This document concerns a CobQ/CobB/MinD/ParA nucleotide binding domain-containing protein from Sulfolobaceae; the sequence below may be one domain of it.

Target sequence: MSFYSNTIKFIQLLYLKKIISIGKFYILKITDSNMIYILGVKGGIGKTTFSIYFAKHLSSLGKKVLYIDCDYLSFGSLILGHKNIGLVREIENRLPPLSRSLEYISSFYVLKLFTDPLDSSKIYRLEEKIYNAFEKIKDLDIEYIILDSTVGLMPDDIIIKSLEKLSILEKGVYLTDIGSLNATIRYAKMWSNLQYKALVVNMVPPIPEELSEAISIVKNVYPYNMFNTIAIVPFDEELYNYNPSREIQNKRLNLILLSMLNNSDNIIIN

The binder is a nanobody, numbered sequentially along its chain rather than by an antibody scheme.

Starting design: EVQLVESGGGLVQAGGSLRLSCVASGITLKNDVNAWYRQPPGNERDWVATISPHWTLYADSVKGRFTVSRDNAKNTLYLQMNSLEPEDTATYYCWDNQKDIWGQGTLVTVSS

This is the structural model for those sequences.
Amino acid sequence: MSFYSNTIKFIQLLYLKKIISIGKFYILKITDSNMIYILGVKGGIGKTTFSIYFAKHLSSLGKKVLYIDCDYLSFGSLILGHKNIGLVREIENRLPPLSRSLEYISSFYVLKLFTDPLDSSKIYRLEEKIYNAFEKIKDLDIEYIILDSTVGLMPDDIIIKSLEKLSILEKGVYLTDIGSLNATIRYAKMWSNLQYKALVVNMVPPIPEELSEAISIVKNVYPYNMFNTIAIVPFDEELYNYNPSREIQNKRLNLILLSMLNNSDNIIIN
Amino acid sequence: EVQLVESGGGLVQAGGSLRLSCVASGITLKNDVNAWYRQPPGNERDWVATISPHWTLYADSVKGRFTVSRDNAKNTLYLQMNSLEPEDTATYYCWDNQKDIWGQGTLVTVSS
């Protein structure tokens, strides 16, 4: 459904709220936050690069963005220069919520979940405190939350369940290479509640024969109607060696993001 | 020597207001993260509010009533407390994230 349709529903909701609030002014806090999960079943397929690229691009459009580093090795946090402890350890140390785990870097917010991989085993004991920390995100008026996921993150994970309580619109980007395509499709079927799904086949050699083969493989195994956007992203050395301090533009990534923002179906394969 | 010194506590009636100050010396508060905590009599320290250059956050129990602020030229952290309730009675401490240090506290007593 188009971006225009969602805007009309939003305006209609505001009007109804004003009518119902007879004798009292309600200032309706409008949180139309978009949650974008960057997901995949294999390491090294570009989740961190895509996550940071999208966060920077949305910020350059004037959007208030939160990047959440949910990777156990916290590589995205390292690249961005977030050197403090993660949320799990912050909670264990009884520090103020988000005081060390949340930083503002490069014109967007960066939330680091894990100081090191051992913290991931502690999540189940800290569920309510993690949720309470995420609740404070609402006070920041974030428009877009980009989740840089750990490999194989499941929709019933405590982190996902906590974030689902906070967002209205949830979208997923499923990154894969050709070799993991079938596993990625099976993984995507586990995510039933997303309003938008994009399949992105990354790291395809930028050679006509390889691109044509990748297109054929995607067409032959792709389950009909699962994804709003399907994209093939040829290997790009600047994306592979991504440095967030440099201004980098990639036509395919920009088109993927634009399609998600507009809730438009798209095929980005040439 | 790095030091945080709170002041402005005292006795106030319910519904009243107080402004606490925390003057830092030997450390610069600009571009830092600072917080207010409170310790009610016989209880553990509770987080109250946090301020950074880019955001502020409040505990649910004080949201809408308390305002944290900072004057970088005076190197001073403030807590404006309005609509005080007896449950706000506590010793209030300021905290600095970078050095992980506390002030000595200032007592606030809210009478019925």

Structures and binding outcomes alike are computed here; nothing has been measured.

The site centres on a target loop, Arg94 to Arg100, rich in proline and leucine. Beside it lie strand residues Leu102, Tyr104 and Tyr109, and a helix offering Glu135, Lys136, Asp139 and Leu140. It is a greasy surface with charges around it.

In the starting model, the binder's Val33 packs on target Ser99, while Ala35, Tyr37 and Trp47 gather on Pro96. Trp47 also reaches Pro97 and Lys136. In CDR2, His54 packs on Tyr104 and its backbone hydrogen-bonds to Tyr109; Trp55 and Leu57 cover the leucines; Tyr58 hydrogen-bonds to Lys136 through its backbone. Asp60 and Lys63 form salt bridges with Lys136 and Asp139. In CDR3, Trp95 packs on Pro96 and Ser99, and Asn97 holds Arg100.

This design is the first baseline. Each trial is compared with the baseline of the moment, which changes only when a variant beats it.

## Trial 1: Tyr58, Ala59 and Asn97

Q: The swap Y58Q/A59Q/N97E puts two glutamines at the end of CDR2 and an acid in CDR3. How does it compare with the baseline?

A: It scores far below, and the baseline stays. Tyr58 and Asn97 each had a backbone hydrogen bond, to Lys136 and Arg100, and Asn97's side chain also bonded to Arg100. The variant has no reliable pose, so its contacts can't be read. Glutamate's charge should suit Arg100, yet doesn't rescue the set; which swap does the harm is unresolved.

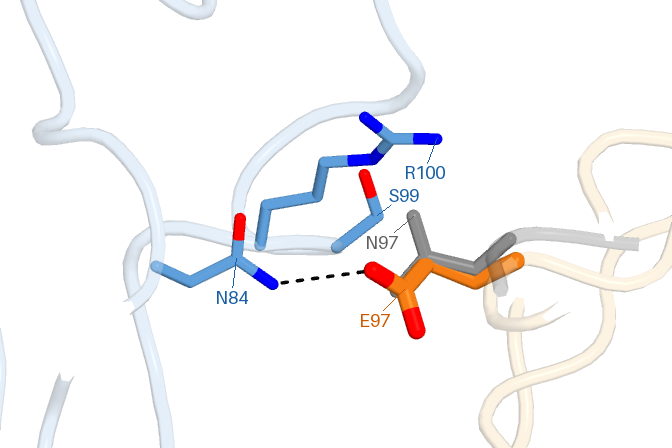
Close-up of N97E, with the old side chain gray, the new one orange, and target residues Asn84, Ser99 and Arg100 blue. In every panel, a dashed line is a polar contact in that particular model; the text goes by what most predictions agree on, which may be fewer bonds.

## Trial 2: Thr28, Asn97 and Lys99

Q: What follows from T28S/N97G/K99A, one swap in CDR1 and two in CDR3?

A: Predicted binding is improved, and this becomes the baseline. Asn97 loses its side chain, and with it the side-chain bond and packing on Arg100, but Gly97 keeps the backbone hydrogen bond. Positions 28 and 99 have no steady target contact before or after. Trp95 now also packs on Leu95. That extra greasy contact may help, though the trial can't say which swap earns the gain.

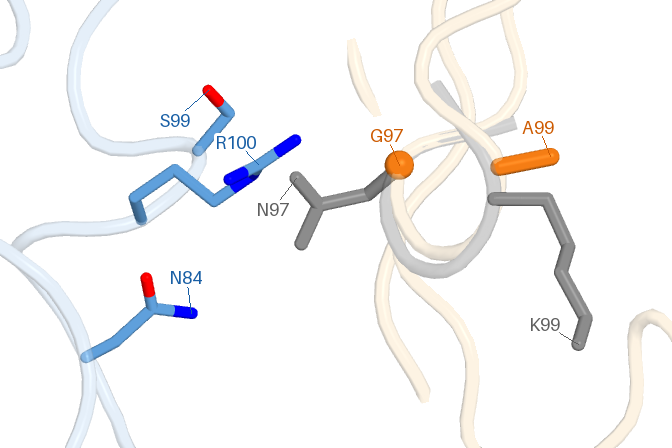
Close-up of N97G and K99A, with target residues Asn84, Ser99 and Arg100.

## Trial 3: Asp100

Q: D100W places a large aromatic side chain late in CDR3. Does the added surface pay?

A: No: this is a far poorer predicted binder, and the baseline holds. Asp100 only grazes target Leu95 and Arg100, whereas Trp100 packs on both and on Asn93. More contact accompanies a worse result. One plausible reason is that tryptophan gives up a negative charge close to the positive Arg100.

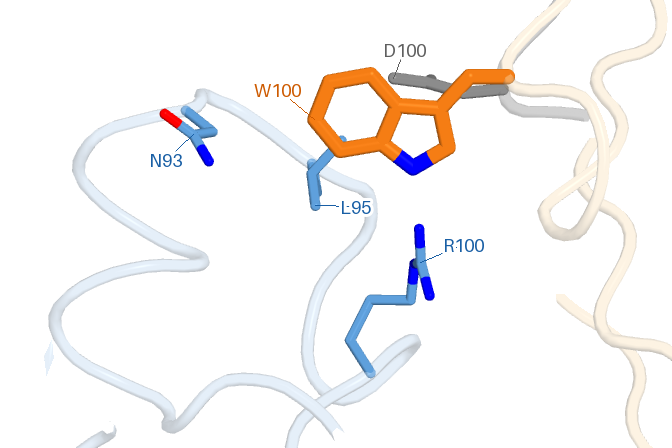
Close-up of D100W, with target residues Asn93, Leu95 and Arg100.

## Trial 4: Tyr58, Gly97 and Asp100

Q: Y58L/G97A/D100V makes three binder positions small or greasy. Where does it land?

A: Far below the baseline, which is kept. Before the swap, the backbones of Tyr58 and Gly97 bond to Lys136 and Arg100, and Asp100 lies lightly against Leu95 and Arg100. Afterwards the model is too uncertain to show what replaces these contacts. Losing the acid near Arg100 may contribute, but the three changes can't be separated.

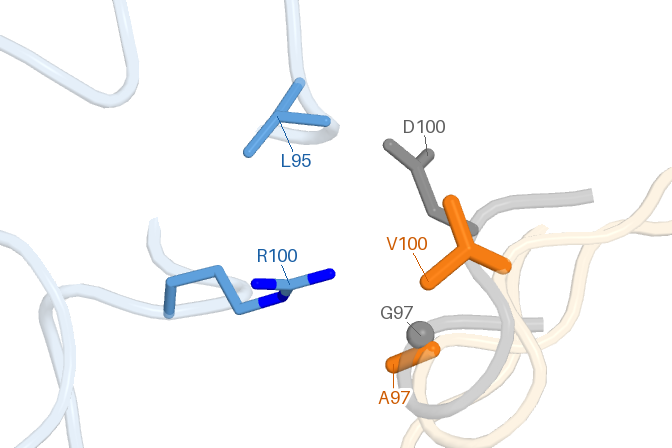
Close-up of G97A and D100V, with target residues Leu95 and Arg100.

## Trial 5: Asn34, Trp55 and Gly97

Q: N34S/W55Y/G97N alters CDR1, trades one CDR2 aromatic for another, and returns asparagine to position 97. Does the modelled interface improve?

A: It deteriorates badly, so the baseline remains. Trp55 packs on Leu98, Leu102, Tyr109 and Leu140; Tyr55 keeps only Leu102 and Leu140, adding a hydrogen bond to Leu98's backbone. Asn97 regains its side-chain bond to Arg100, and Tyr37 gains one to Arg94's backbone. Those polar gains don't compensate. Tyrosine's hydroxyl may suit this greasy patch poorly, though position 97 changes too. Position 34 touches nothing steadily either way.

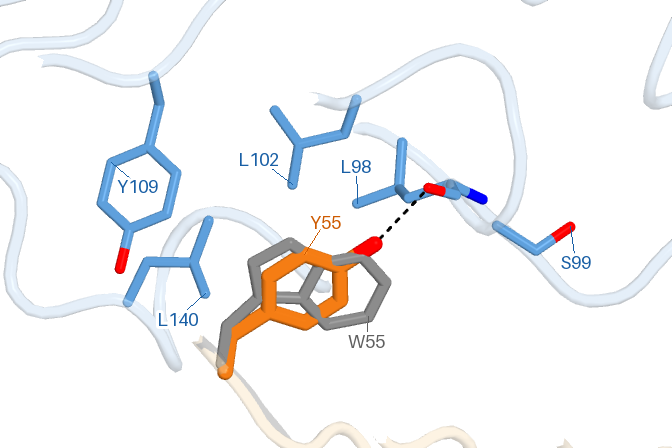
Close-up of W55Y, with target residues Leu98, Ser99, Leu102, Tyr109 and Leu140.

## Trial 6: Trp55 and Leu57

Q: W55F/L57V trims two greasy CDR2 side chains at once. Is that a loss of grip?

A: The variant scores above the baseline and replaces it. Phe55 packs on the same four residues as Trp55, and Val57 keeps Leu98, Lys136 and Leu140. Nearby, Thr50 now packs on Ser99 and its side chain hydrogen-bonds to Pro97's backbone. Some changes look less helpful: Trp95 leaves Leu95, and Asp60 comes near the like-charged Glu135. Smaller side chains may let the surfaces settle closer, but the pair shares the credit.

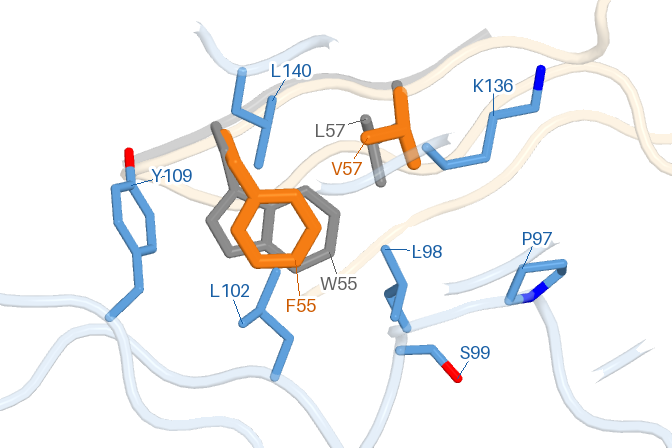
Close-up of W55F and L57V, with target residues Pro97, Leu98, Ser99, Leu102, Tyr109, Lys136 and Leu140.

## Trial 7: Asp100

Q: D100N keeps nearly the same size and shape in CDR3 but removes the charge. Does the charge matter?

A: It seems to, since predicted binding is reduced and the baseline stays. The fall is plain, though not among the largest. Asp100 brushes Leu95; Asn100 brushes both Leu95 and Arg100. As contact isn't lost, the missing negative charge near Arg100 is the likelier reason, which also fits the tryptophan and valine results here.

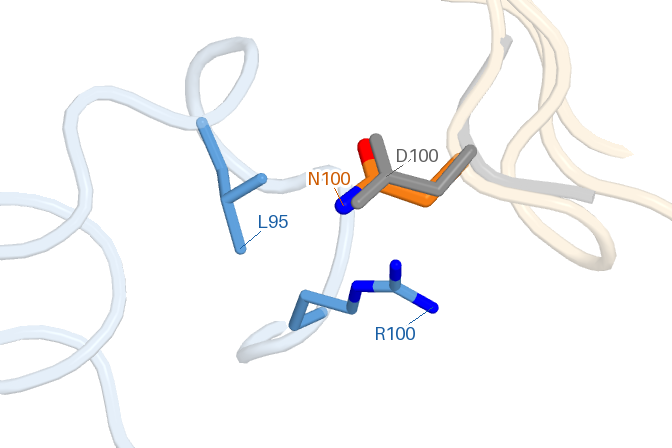
Close-up of D100N, with target residues Leu95 and Arg100.

## Trial 8: His54

Q: H54F puts a purely greasy ring in CDR2, where the target offers tyrosines. How does it fare?

A: Far worse than the baseline, which is retained. His54 packs on Tyr104, and its backbone bonds to Tyr109. With Phe54 the pose can't be trusted, so neither contact can be confirmed. Losing histidine's polarity may be the problem.

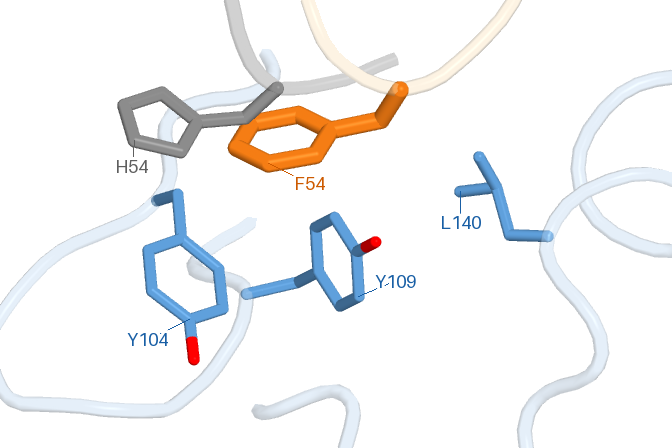
Close-up of H54F, with target residues Tyr104, Tyr109 and Leu140.

## Trial 9: Ala35

Q: In CDR1, A35P swaps a small residue for a rigid one. What is the effect?

A: The variant is a much poorer predicted binder, and the baseline stands. Ala35 packs on Pro96, but the proline version yields no dependable placement. Proline restricts the backbone, which may disturb the loop itself.

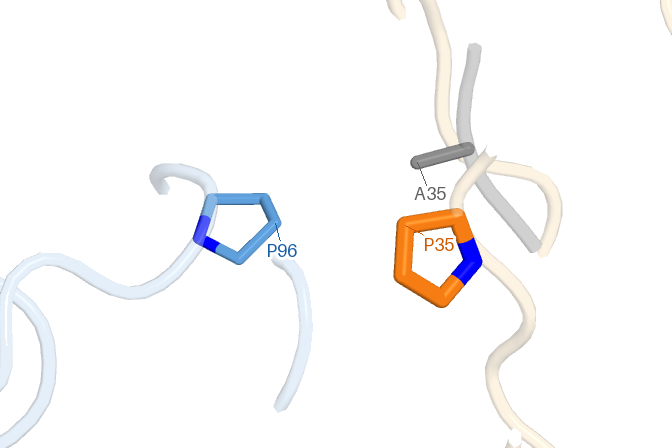
Close-up of A35P, with target residue Pro96.

## Trial 10: Val33, Phe55 and Val57

Q: V33P/F55G/V57I combines a proline in CDR1 with a glycine and an isoleucine in CDR2. Does the interface survive?

A: The prediction falls far below the baseline, which is unchanged. Val33 packs on Ser99, Phe55 on Leu98, Leu102, Tyr109 and Leu140, and Val57 on Leu98, Lys136 and Leu140. None of these can be traced in the variant. Glycine has no side chain to fill Phe55's greasy patch, a likely part of the loss, but the trial doesn't isolate it.

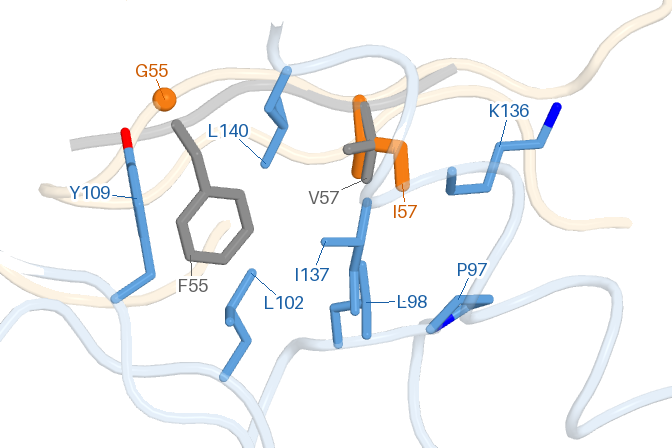
Close-up of V57I and F55G, with the variant laid onto the earlier design's pose and target residues Pro97, Leu98, Leu102, Tyr109, Lys136, Ile137 and Leu140.

## Trial 11: Thr50 and Gly97

Q: T50G/G97N strips a side chain from CDR2 and adds one in CDR3. Is it a fair exchange?

A: Not by this prediction: it scores far below, leaving the baseline in place. Thr50's side chain bonds to Pro97's backbone and packs on Ser99, and Gly50 has no side chain to do either. Gly97 had its backbone bond to Arg100. The new pose is unreliable, and the two swaps can't be told apart.

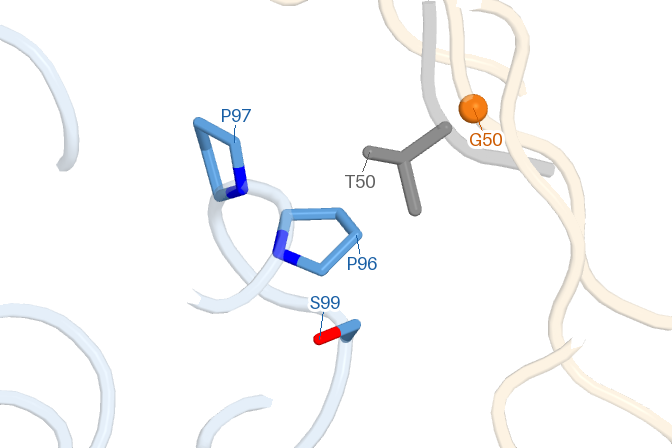
Close-up of T50G, with the variant laid onto the earlier design's pose and target residues Pro96, Pro97 and Ser99.

## Trial 12: Val57

Q: V57I, now alone, lengthens one greasy CDR2 side chain. Does it change anything?

A: Yes, the modelled interface improves, and the variant becomes the baseline. Val57 packs on Leu98, Lys136 and Leu140; Ile57 keeps all three and adds Pro97. The larger nonpolar side chain probably covers more of the greasy surface. This also suggests that isoleucine isn't what sinks V33P/F55G/V57I.

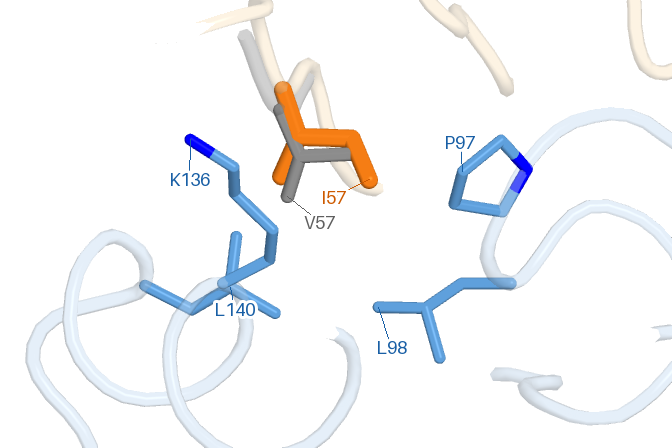
Close-up of V57I, with target residues Pro97, Leu98, Lys136 and Leu140.

## Trial 13: Thr50

Q: T50S keeps the hydroxyl in CDR2 and removes only a methyl group. Is that small enough to go unnoticed?

A: Far from it: predicted binding is strongly reduced, and the baseline stays. Thr50 bonds to Pro97's backbone and packs on Ser99, while Ser50 just skims Pro96. Phe55 also leaves Leu98 and Trp95 leaves Arg100, though His54 now packs on Tyr109. The missing methyl may leave the side chain less well held.

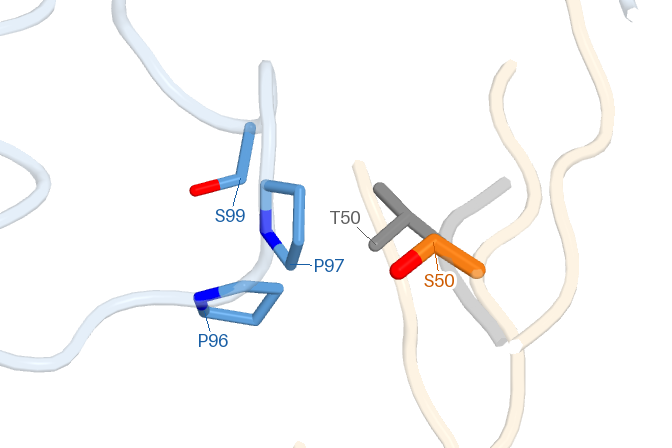
Close-up of T50S, with target residues Pro96, Pro97 and Ser99.

## Trial 14: Ala35

Q: A35V adds modest greasy bulk in CDR1. Does it strengthen the hold on the loop?

A: It makes a far poorer predicted binder, so the baseline is kept. Val35 still packs on Pro96, as Ala35 does. The losses are elsewhere: Thr50 gives up both its bond to Pro97 and its packing on Ser99, and Phe55 leaves Leu98. The extra bulk may push the neighbouring contacts out of place.

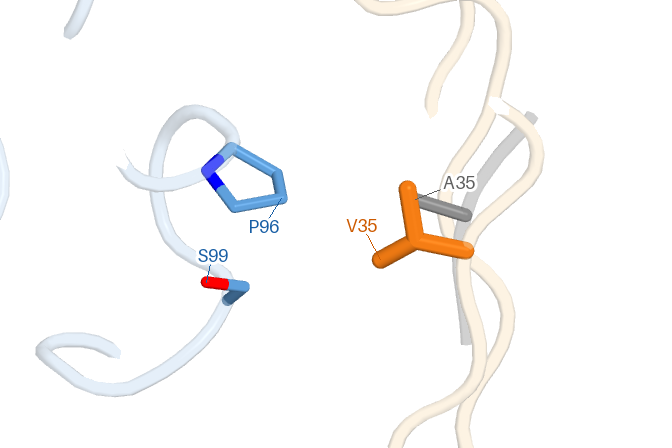
Close-up of A35V, with target residues Pro96 and Ser99.

## Trial 15: Ala35 and Tyr58

Q: A35G/Y58F goes smaller in CDR1 and drops a hydroxyl at the end of CDR2. What happens?

A: The result is far below the baseline, which holds. Gly35 loses Pro96, while Phe58 keeps the backbone bond to Lys136. Phe55 leaves Leu98 and Ile57 leaves Pro97. Asp100 gains a salt bridge with Arg100, and Asp60 moves off Glu135, yet neither offsets the fall. The lost greasy contacts may explain it, but the swaps remain entangled.

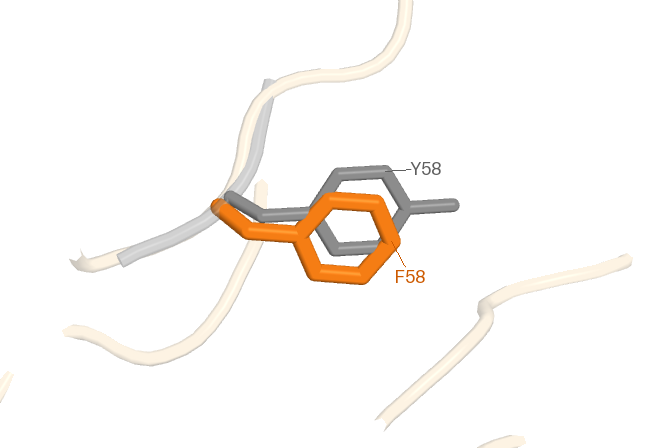
Close-up of Y58F, where no target residue is close enough to be drawn.

## Trial 16: His54

Q: H54M offers a flexible, greasy side chain in CDR2. Does it do histidine's job?

A: Apparently not, as it scores far below the baseline, which stays. His54's packing on Tyr104 and backbone bond to Tyr109 can't be located in the variant's uncertain pose. Like phenylalanine, methionine lacks histidine's polarity, which may be why both fail in the prediction.

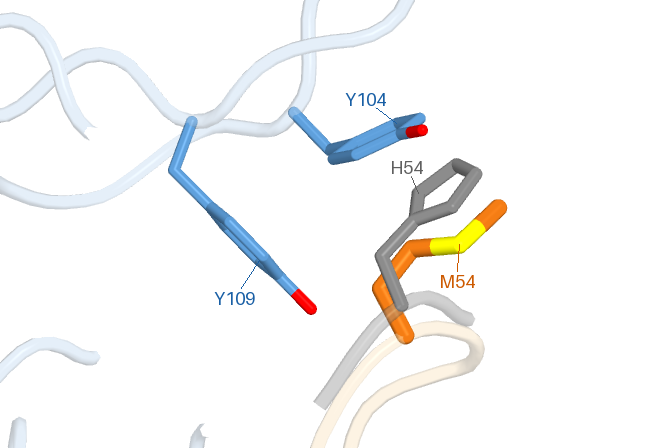
Close-up of H54M, with target residues Tyr104 and Tyr109.

## What this target wants

The overall best is the baseline set by V57I. It differs from the start by T28S, W55F, L57I, N97G and K99A, and is predicted to be a far better binder.

Final design: EVQLVESGGGLVQAGGSLRLSCVASGISLKNDVNAWYRQPPGNERDWVATISPHFTIYADSVKGRFTVSRDNAKNTLYLQMNSLEPEDTATYYCWDGQADIWGQGTLVTVSS

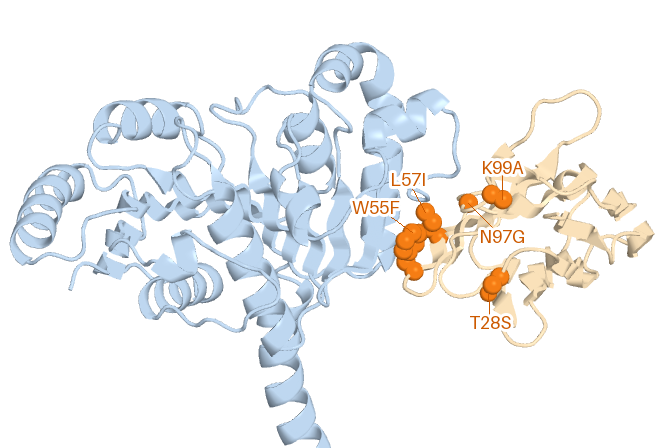
The whole final complex, with the target pale blue, the binder pale orange, and side chains that differ from the start shown as orange spheres.

The predictions favor a greasy CDR2 centre. Position 55 wants a nonpolar aromatic for Leu98, Leu102, Tyr109 and Leu140; phenylalanine serves, though it arrived with another swap, and tyrosine and glycine appear only in losing combinations. Position 57 favors isoleucine over valine, a comparison made cleanly.

Around that centre the fit is exacting. Position 50 wants threonine, as even serine costs heavily. Position 35 wants alanine: valine and proline each fail alone, and glycine fails in company. Position 54 wants histidine rather than phenylalanine or methionine.

Facing Arg100, keep aspartate at position 100, since neutral replacements lose even when they touch more. Glycine at 97 belongs to the best design and keeps its backbone bond, but its own contribution is never isolated. Nor is that of Tyr58, whose backbone bond to Lys136 is best left undisturbed.

Tyr37, Trp47, Asp60, Lys63 and Trp95 are never varied; their modelled contacts with Pro96, Lys136 and Asp139 argue for keeping them. Avoid proline in CDR1, polar groups in the leucine patch, and extra bulk whose only merit is more contact.